# Swapping side chains on a minibinder for a UspA domain-containing protein

The target is a UspA domain-containing protein from Nitrosopumilus.

Target sequence: MYNTILVPHGGTDAGDQALKHAKYIAKNSSAKIVILNVIMPWSNPFFEELPDDDNSTHDQIESLLSNVKDNVRKFLAERVAHCRAEGLKCDGIFRTGNPANSIIKYANEENVDLIVMAKKKKSTTDYISLFKIGGTAKKVQEKAECSILLVET

Starting binder: SEEEKEQKILFRIARTVIRNGRKDLKRKAEEEGDADAEDKLEELKKFKKEYVKLVKRGASVEEIREFIEKLLQMLLQ

Predicted structure:
């Protein structure tokens, strides 16, 4: 039934809950798990208006962003190692880009059969938010060509 | 000292990222209806509280760097 299961994972407990469900499915099949982390490009406005008279600020920013990428790689390697220690086929993938678009693109290009991702619970007063544009899970649900399992967290 | 200079640079980076991140997330939440941006705004409030604590106790360079790295990881995910 499933050959490749994609787990978008932002490094949070919600991502670990989604991975837990993906592991259960993979244990009952021969499916490979792919854990995907997507990080947006850092050429963005977060650093605007910072003085940088001698490049010290620039050097710190570049070092900080390099460490963020390294932390993501470590997190992915740790989760992959845990999955493999449980006897599961698992790879970790890192991408830069828009999260929803990157998930959809990977799923199409790699013939992913199932996407397992977290969904945050909303209160009954969230009816207005259901009409908003946004939410990575919503966009993936609307545009992905494979089955999707949304795990409430 | 060089340590104090580095602390000042890092605190300024942290303050700027928090301010600009809040502005960007508010725009996305209000103009684009981005539910993920709304969630990140709630997380950013927690980071702002921690930033104040770090400044008050004169946190080490390493503590400030770790804070900024977690902040960026949250904002860029």

Every structure and outcome here is predicted, and no binding measurements are involved.

## Arg12Asn, Leu72Ala, Leu76Arg

Do the binder swaps Arg12Asn, Leu72Ala and Leu76Arg hold the target more firmly than the starting design does?

Prediction: No, far less firmly.

Originally, Arg12 rests on target Leu50 and Pro51, Leu72 on target Phe47 and Val68, and Leu76 on target Ile39 and Phe46. The candidate cannot be placed reliably, so its contacts are unknown. Shrinking one leucine and charging another plausibly disrupts hydrophobic packing. The starting design stays.

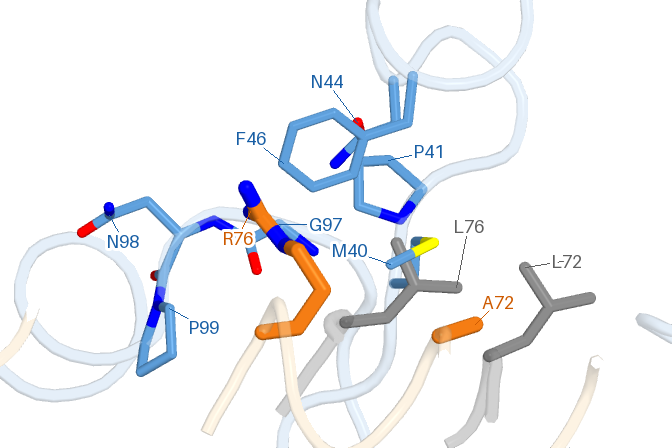
Leu76Arg and Leu72Ala near target Met40, Asn44 and Phe46, with old side chains gray, new ones orange and target residues blue. Dashes in these pictures mark polar contacts in a single prediction; a bond that most other predictions lack is treated as absent in the text.

## Asp39Phe, Gln73His, Gln77Asn

Where does a candidate with Asp39Phe, Gln73His and Gln77Asn stand against the starting design?

Prediction: About level.

Phe39, in helix 2, gives up a salt bridge to target Lys120. His73 and Asn77 replace glancing contacts with a backbone hydrogen bond and packing, respectively, at target Gly10. Gains and losses may cancel, and none is kept.

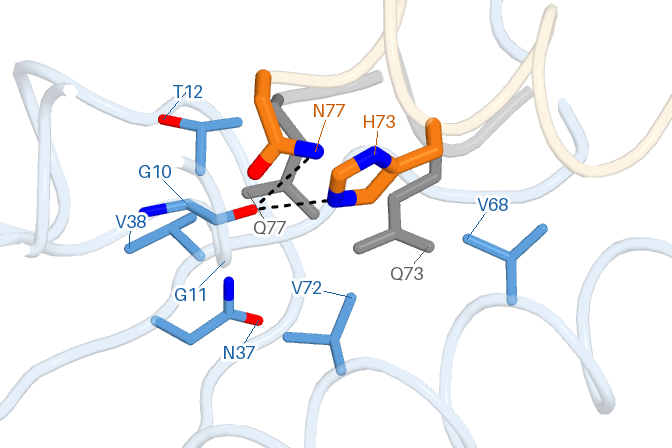
Gln77Asn and Gln73His near target Gly10, Asn37 and Val68.

## Asp39Ser

Does binding survive Asp39Ser intact?

Prediction: Yes, essentially unchanged.

The salt bridge to target Lys120 disappears again, while binder Ala35 picks up target Lys122. That bridge seems dispensable, but the swap is not adopted.

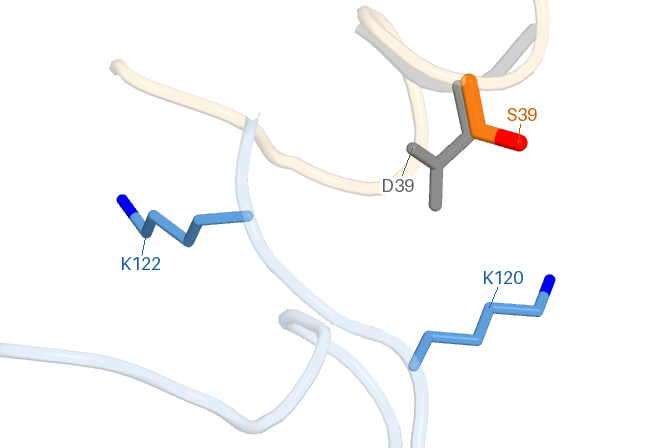
Asp39Ser near target Lys120 and Lys122.

## Glu69Thr

Would Glu69Thr count as an affinity-maturing swap?

Prediction: Yes, affinity rises.

In helix 3, Glu69 lies against target Leu64, Asn67 and Val68, hydrogen-bonding to Asn67. Threonine keeps only the packing on Asn67 and Val68, while binder Gln73 settles against target Asn71. A compact, uncharged side chain may suit this partly hydrophobic surface better. This becomes the best design so far.

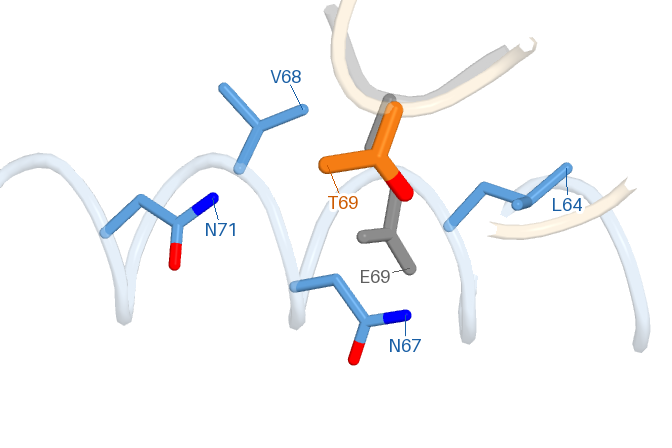
Glu69Thr near target Leu64, Asn67, Val68 and Asn71.

## Asp24Tyr, Ile68Leu, Gln73Phe

Are Asp24Tyr, Ile68Leu and Gln73Phe together a help, a hindrance or neither for binding?

Prediction: A help.

Tyr24, in helix 1, extends its contact from target Phe46 to Pro45, and Leu68 stays on target Leu64. Phe73 loses a hydrogen bond to target Asn71 but covers Gly11 and Val72 as well as Val68 and Asn71. The rings probably bury more nonpolar surface, although no swap can be credited alone. All three join Thr69 in the best design so far.

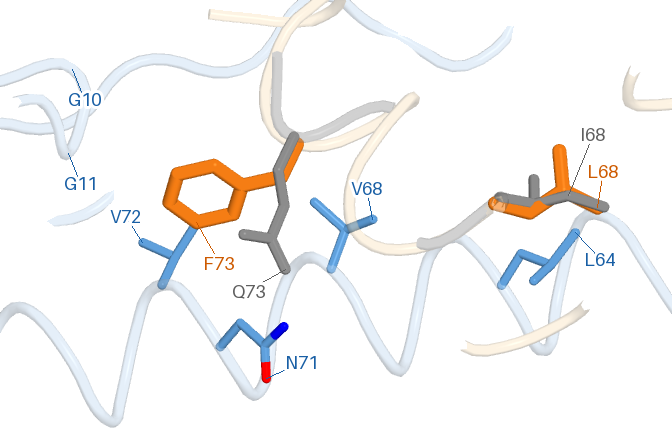
Gln73Phe and Ile68Leu near target Gly11, Leu64, Val68, Asn71 and Val72.

## Ile9Thr, Glu32Ala, Gln77Met

Do Ile9Thr, Glu32Ala and Gln77Met grip the target more firmly than the best design so far?

Prediction: No, much less firmly.

Thr9, in helix 1, keeps target Thr57 but loses Gln60. Position 32 has no lasting contact either way. Met77 trades a hydrogen bond to target Asn37 for wider packing, while neighboring Leu76 loses target Ile39 and Asn44. Disturbing Leu76 may contribute, and the swaps are dropped.

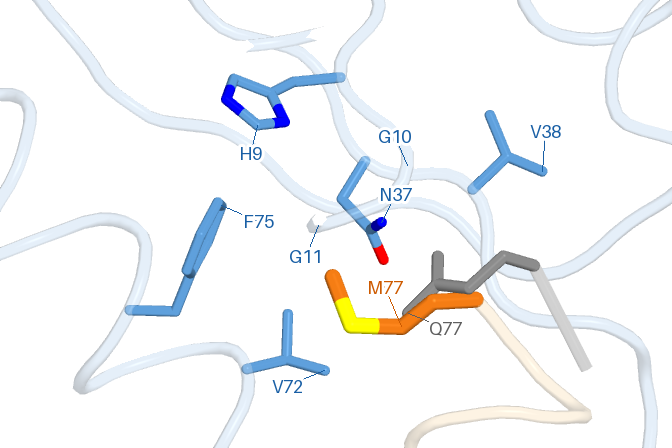
Gln77Met near target Gly10, Asn37, Val72 and Phe75.

## Asp36Ser, Leu68Ile, Leu76Phe

Where do Asp36Ser, Leu68Ile and Leu76Phe leave binding relative to the best design so far?

Prediction: Behind it.

Phe76 adds packing on target Met40, Trp42 and Leu65, and Ile68 retains target Leu64. However, Ser36 lets go of target Gly134, and binder Asp34 loses its hydrogen bond to the target's Gly135 backbone. Loosening that edge may outweigh the ring's extra reach. The candidate is set aside.

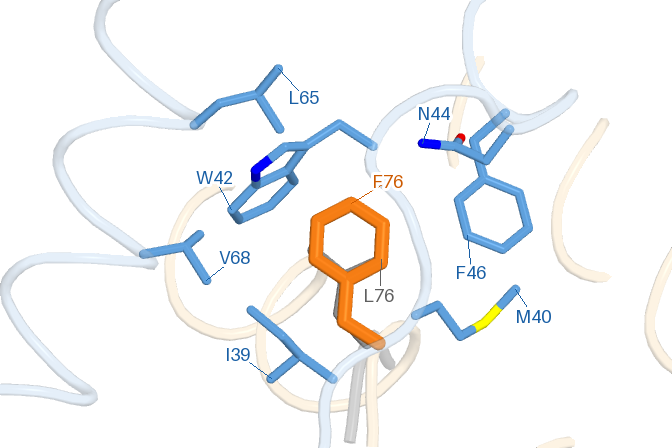
Leu76Phe near target Ile39, Met40, Trp42, Phe46 and Leu65.

## Glu42Lys, Thr69Glu, Phe73His

Does binding come through Glu42Lys, Thr69Glu and Phe73His intact?

Prediction: No, it weakens.

Position 42 makes no stable contact before or after. Glu69 regains its hydrogen bond to target Asn67 but reverses an earlier gain. His73 retains only target Val68 from the phenylalanine's broad footprint. Either helix 3 swap could be responsible, so Thr69 and Phe73 stay.

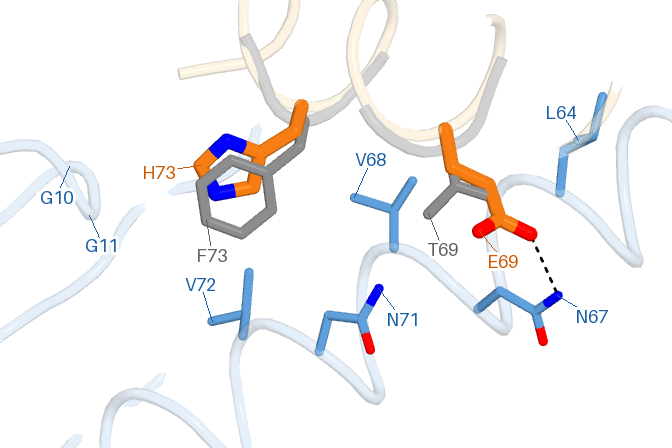
Phe73His and Thr69Glu near target Asn67, Val68, Asn71 and Val72.

## Ile9Val

Is Ile9Val an affinity-maturing swap?

Prediction: No, affinity stays about flat.

Valine reaches target Thr57 and Gln60 just as isoleucine does, although binder Val17 loses target Phe46. The smaller nonpolar side chain appears sufficient, but Ile9 is retained.

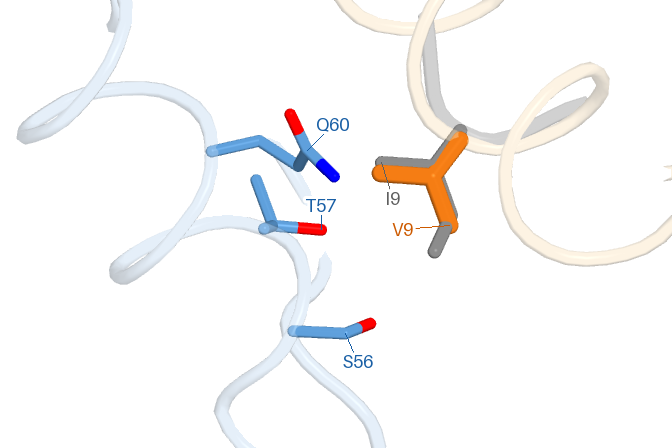
Ile9Val near target Ser56, Thr57 and Gln60.

## Gly21Ala, Glu38Arg, Phe73Ile

What is the verdict on Gly21Ala, Glu38Arg and Phe73Ile: help, hindrance or neither?

Prediction: A hindrance to binding.

Ala21 makes fuller contact with target Phe46 than glycine does. Arg38 removes a salt bridge to target Lys132, and Ile73 keeps target Val68 and Asn71 but misses Gly11 and Val72. Reduced coverage and the charge reversal are both plausible costs. Nothing carries forward.

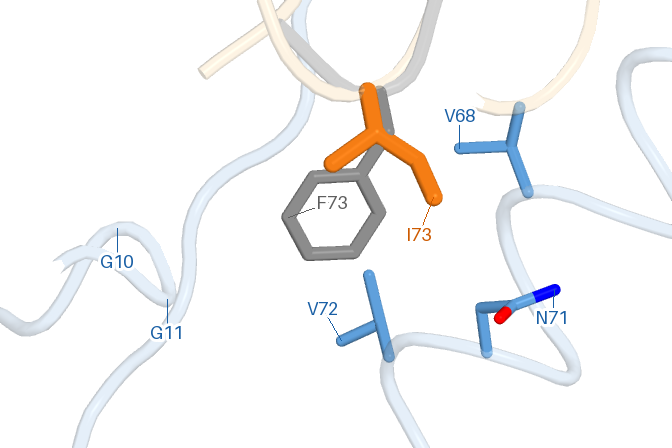
Phe73Ile near target Gly11, Val68, Asn71 and Val72.

## Leu10Thr, Ile13Ala, Leu76Met

Is the target bound more firmly with Leu10Thr, Ile13Ala and Leu76Met?

Prediction: No, far less firmly.

Thr10 exchanges packing on target Gln60 for a hydrogen bond. Ala13 loses target Leu50 and Leu64, touching just Thr57 and Gln60. Met76 keeps target Ile39 but moves from Asn44 and Phe46 to Phe47 and Leu65. Thinner hydrophobic packing along helix 1 is a likely contributor, and the swaps are discarded.

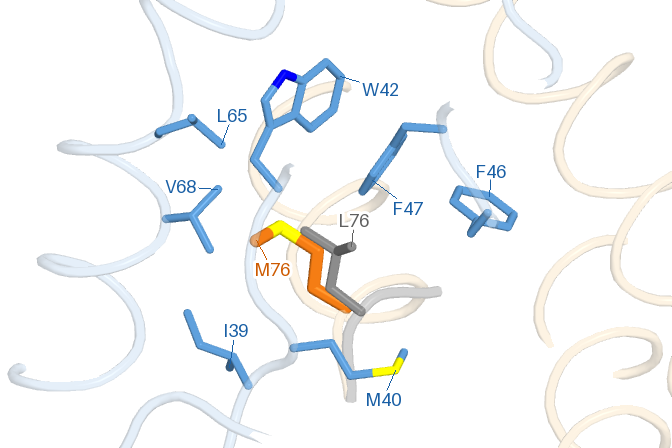
Leu76Met near target Ile39, Phe46, Phe47 and Leu65.

## Arg12Met, Asp36Ser, Arg65Leu

How does a candidate with Arg12Met, Asp36Ser and Arg65Leu compare with the best design so far?

Prediction: It falls behind in binding.

Met12 preserves packing on target Leu50 and Pro51, while Ser36 only brushes target Gly134 and Gly135. Leu65, in helix 3, still meets target Leu64 but cannot make arginine's hydrogen bonds to Gln60 and Ser63. Those polar links may matter, though Ser36 shares the suspicion. None is kept.

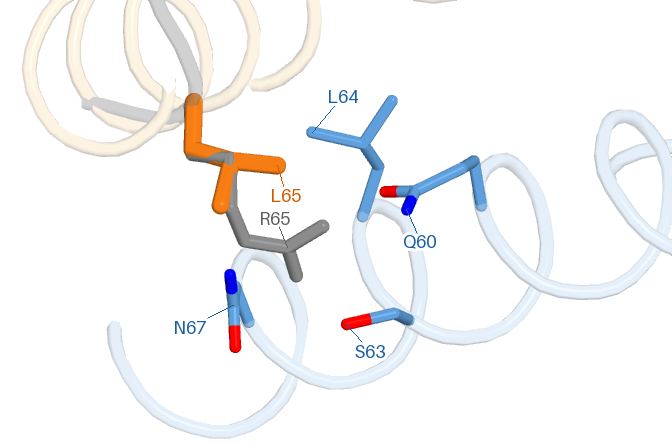
Arg65Leu near target Gln60, Ser63 and Leu64.

## Glu6Gln, Leu10Ser, Phe73Arg

Does binding survive Glu6Gln, Leu10Ser and Phe73Arg intact?

Prediction: No, it weakens greatly.

Gln6 and Ser10 both hydrogen-bond to target Gln60 but no longer pack against it, and binder Arg65 loses its bond there. Arg73 bonds to the target's Gly10 backbone and keeps Val68 and Val72, losing Gly11 and Asn71. The new hydrogen bonds seem a poor substitute for nonpolar packing, and the candidate is dropped.

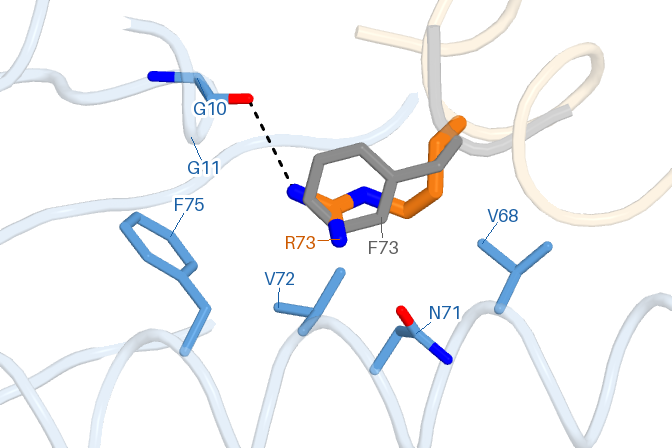
Phe73Arg near target Gly10, Val68 and Val72.

## Lys5Arg

Does Lys5Arg mature affinity?

Prediction: No, it changes little.

Lys5, early in helix 1, has no consistent partner. Arginine forms a salt bridge with target Asp54 and a hydrogen bond with Ser56. Competition from water may explain why these bring no clear benefit. Lys5 stays.

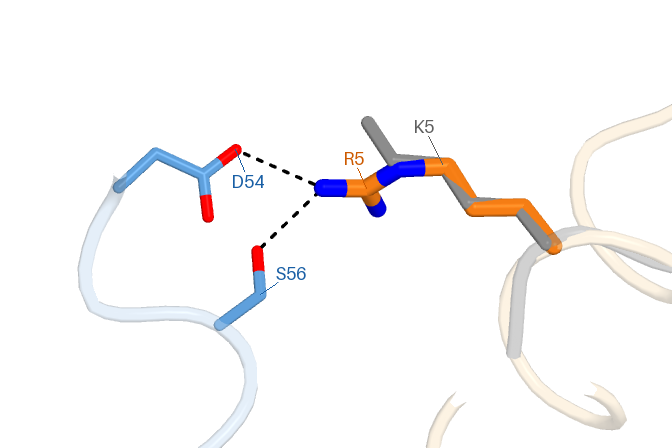
Lys5Arg near target Asp54 and Ser56.

## Glu6Asp

Is Glu6Asp a help, a hindrance or neither for binding?

Prediction: Neither, really.

The shorter acid keeps the hydrogen bond to target Gln60 but loses the packing, which apparently contributes little. Glu6 is retained.

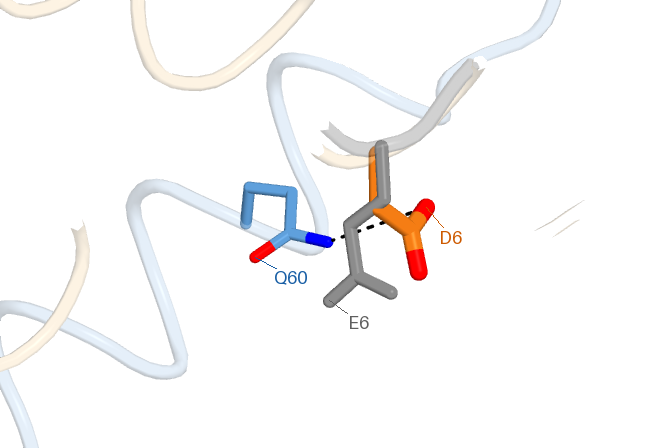
Glu6Asp beside target Gln60.

## Glu6Val, Glu38Ser, Leu75Ile

Do Glu6Val, Glu38Ser and Leu75Ile tighten the hold on the target?

Prediction: No, it is about as firm.

Val6 loses the hydrogen bond to target Gln60, Ser38 loses the salt bridge to target Lys132, and Ile75 preserves packing on target Phe46. Both polar links look expendable, though new packing by binder Ile9 and Leu76 may compensate. The swaps are not adopted.

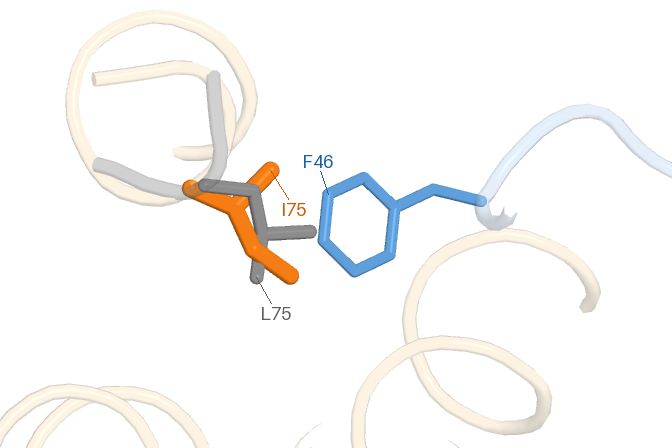
Leu75Ile beside target Phe46.

## Ile9Asn, Ile13Tyr, Glu38Met

Where does binding stand with Ile9Asn, Ile13Tyr and Glu38Met?

Prediction: Behind the best design so far.

Asn9 loses target Thr57 and only grazes Gln60. Tyr13 hydrogen-bonds to both but leaves target Leu64, while binder Glu6 and Leu10 lose Gln60. Met38 gives up target Lys132. Since Ser38 is tolerated, the helix 1 swaps are the likelier cause. The candidate is set aside.

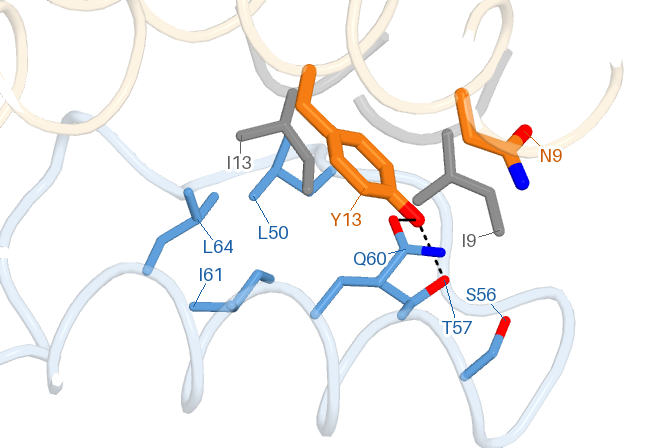
Ile13Tyr and Ile9Asn near target Leu50, Thr57, Gln60 and Leu64.

## Ile9Leu

Does binding come through Ile9Leu intact?

Prediction: Yes, at about the same strength.

Leucine keeps target Thr57 and trades Gln60 for Ser56, while binder Ile13 loses Thr57. Position 9 appears to accept several aliphatic shapes. Ile9 stays.

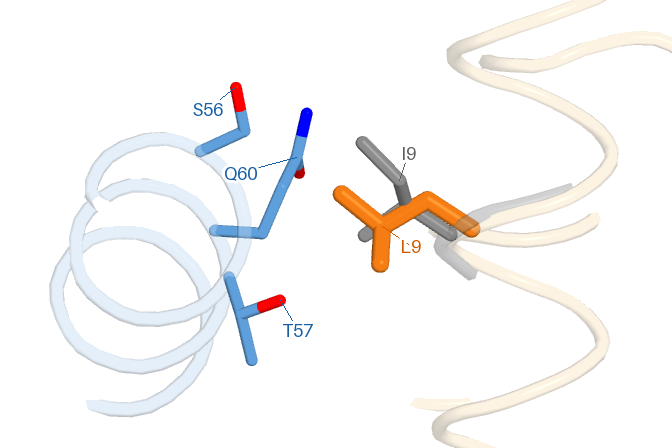
Ile9Leu near target Ser56, Thr57 and Gln60.

## The final design and what the target wants

The best design overall carries Asp24Tyr, Ile68Leu, Glu69Thr and Gln73Phe. It has a confidently modelled interface and is predicted to bind far better than the start.

Final binder: SEEEKEQKILFRIARTVIRNGRKYLKRKAEEEGDADAEDKLEELKKFKKEYVKLVKRGASVEEIREFLTKLLFMLLQ

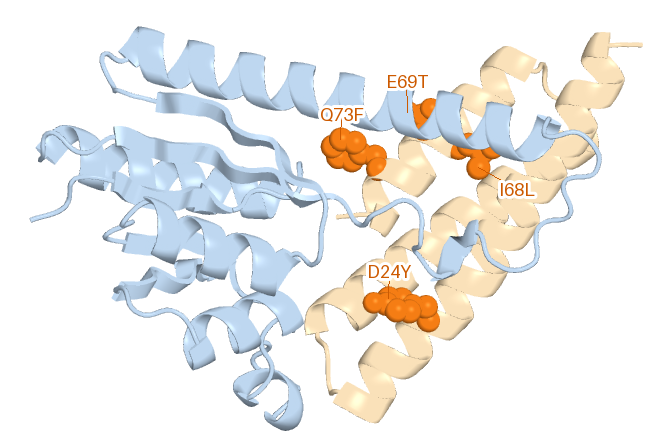
The final complex, with the target pale blue, the binder pale orange and side chains that differ from the start as orange spheres.

The predictions favor nonpolar packing from helices 1 and 3. In helix 1, that means isoleucine, valine or leucine at position 9, Leu10 against target Gln60, and Ile13 between target Leu50 and Leu64. Binder Val17, Tyr24, Leu72, Leu75 and Leu76 gather around target Phe46 and Phe47. Binder Asn20 bonds to the target backbone there, though it is never varied.

In helix 3, the predictions favor compact, uncharged Thr69 beside target Asn67 and Val68, the only gain traced to a single swap. They also favor Leu68 on target Leu64 and a broad Phe73 ring over target Gly11, Val68, Asn71 and Val72. Binder Asp36 and Arg65 look worth keeping, whereas positions 5, 6, 38 and 39 allow some latitude.

The predictions argue against polar residues at binder positions 9 and 10, alanine or tyrosine at 13, glutamate at 69, and replacing Leu72, Phe73 or Leu76. Most of these cautions rest on combined swaps, so individual blame is uncertain. Extra hydrogen bonds or salt bridges alone do not reliably improve predicted binding.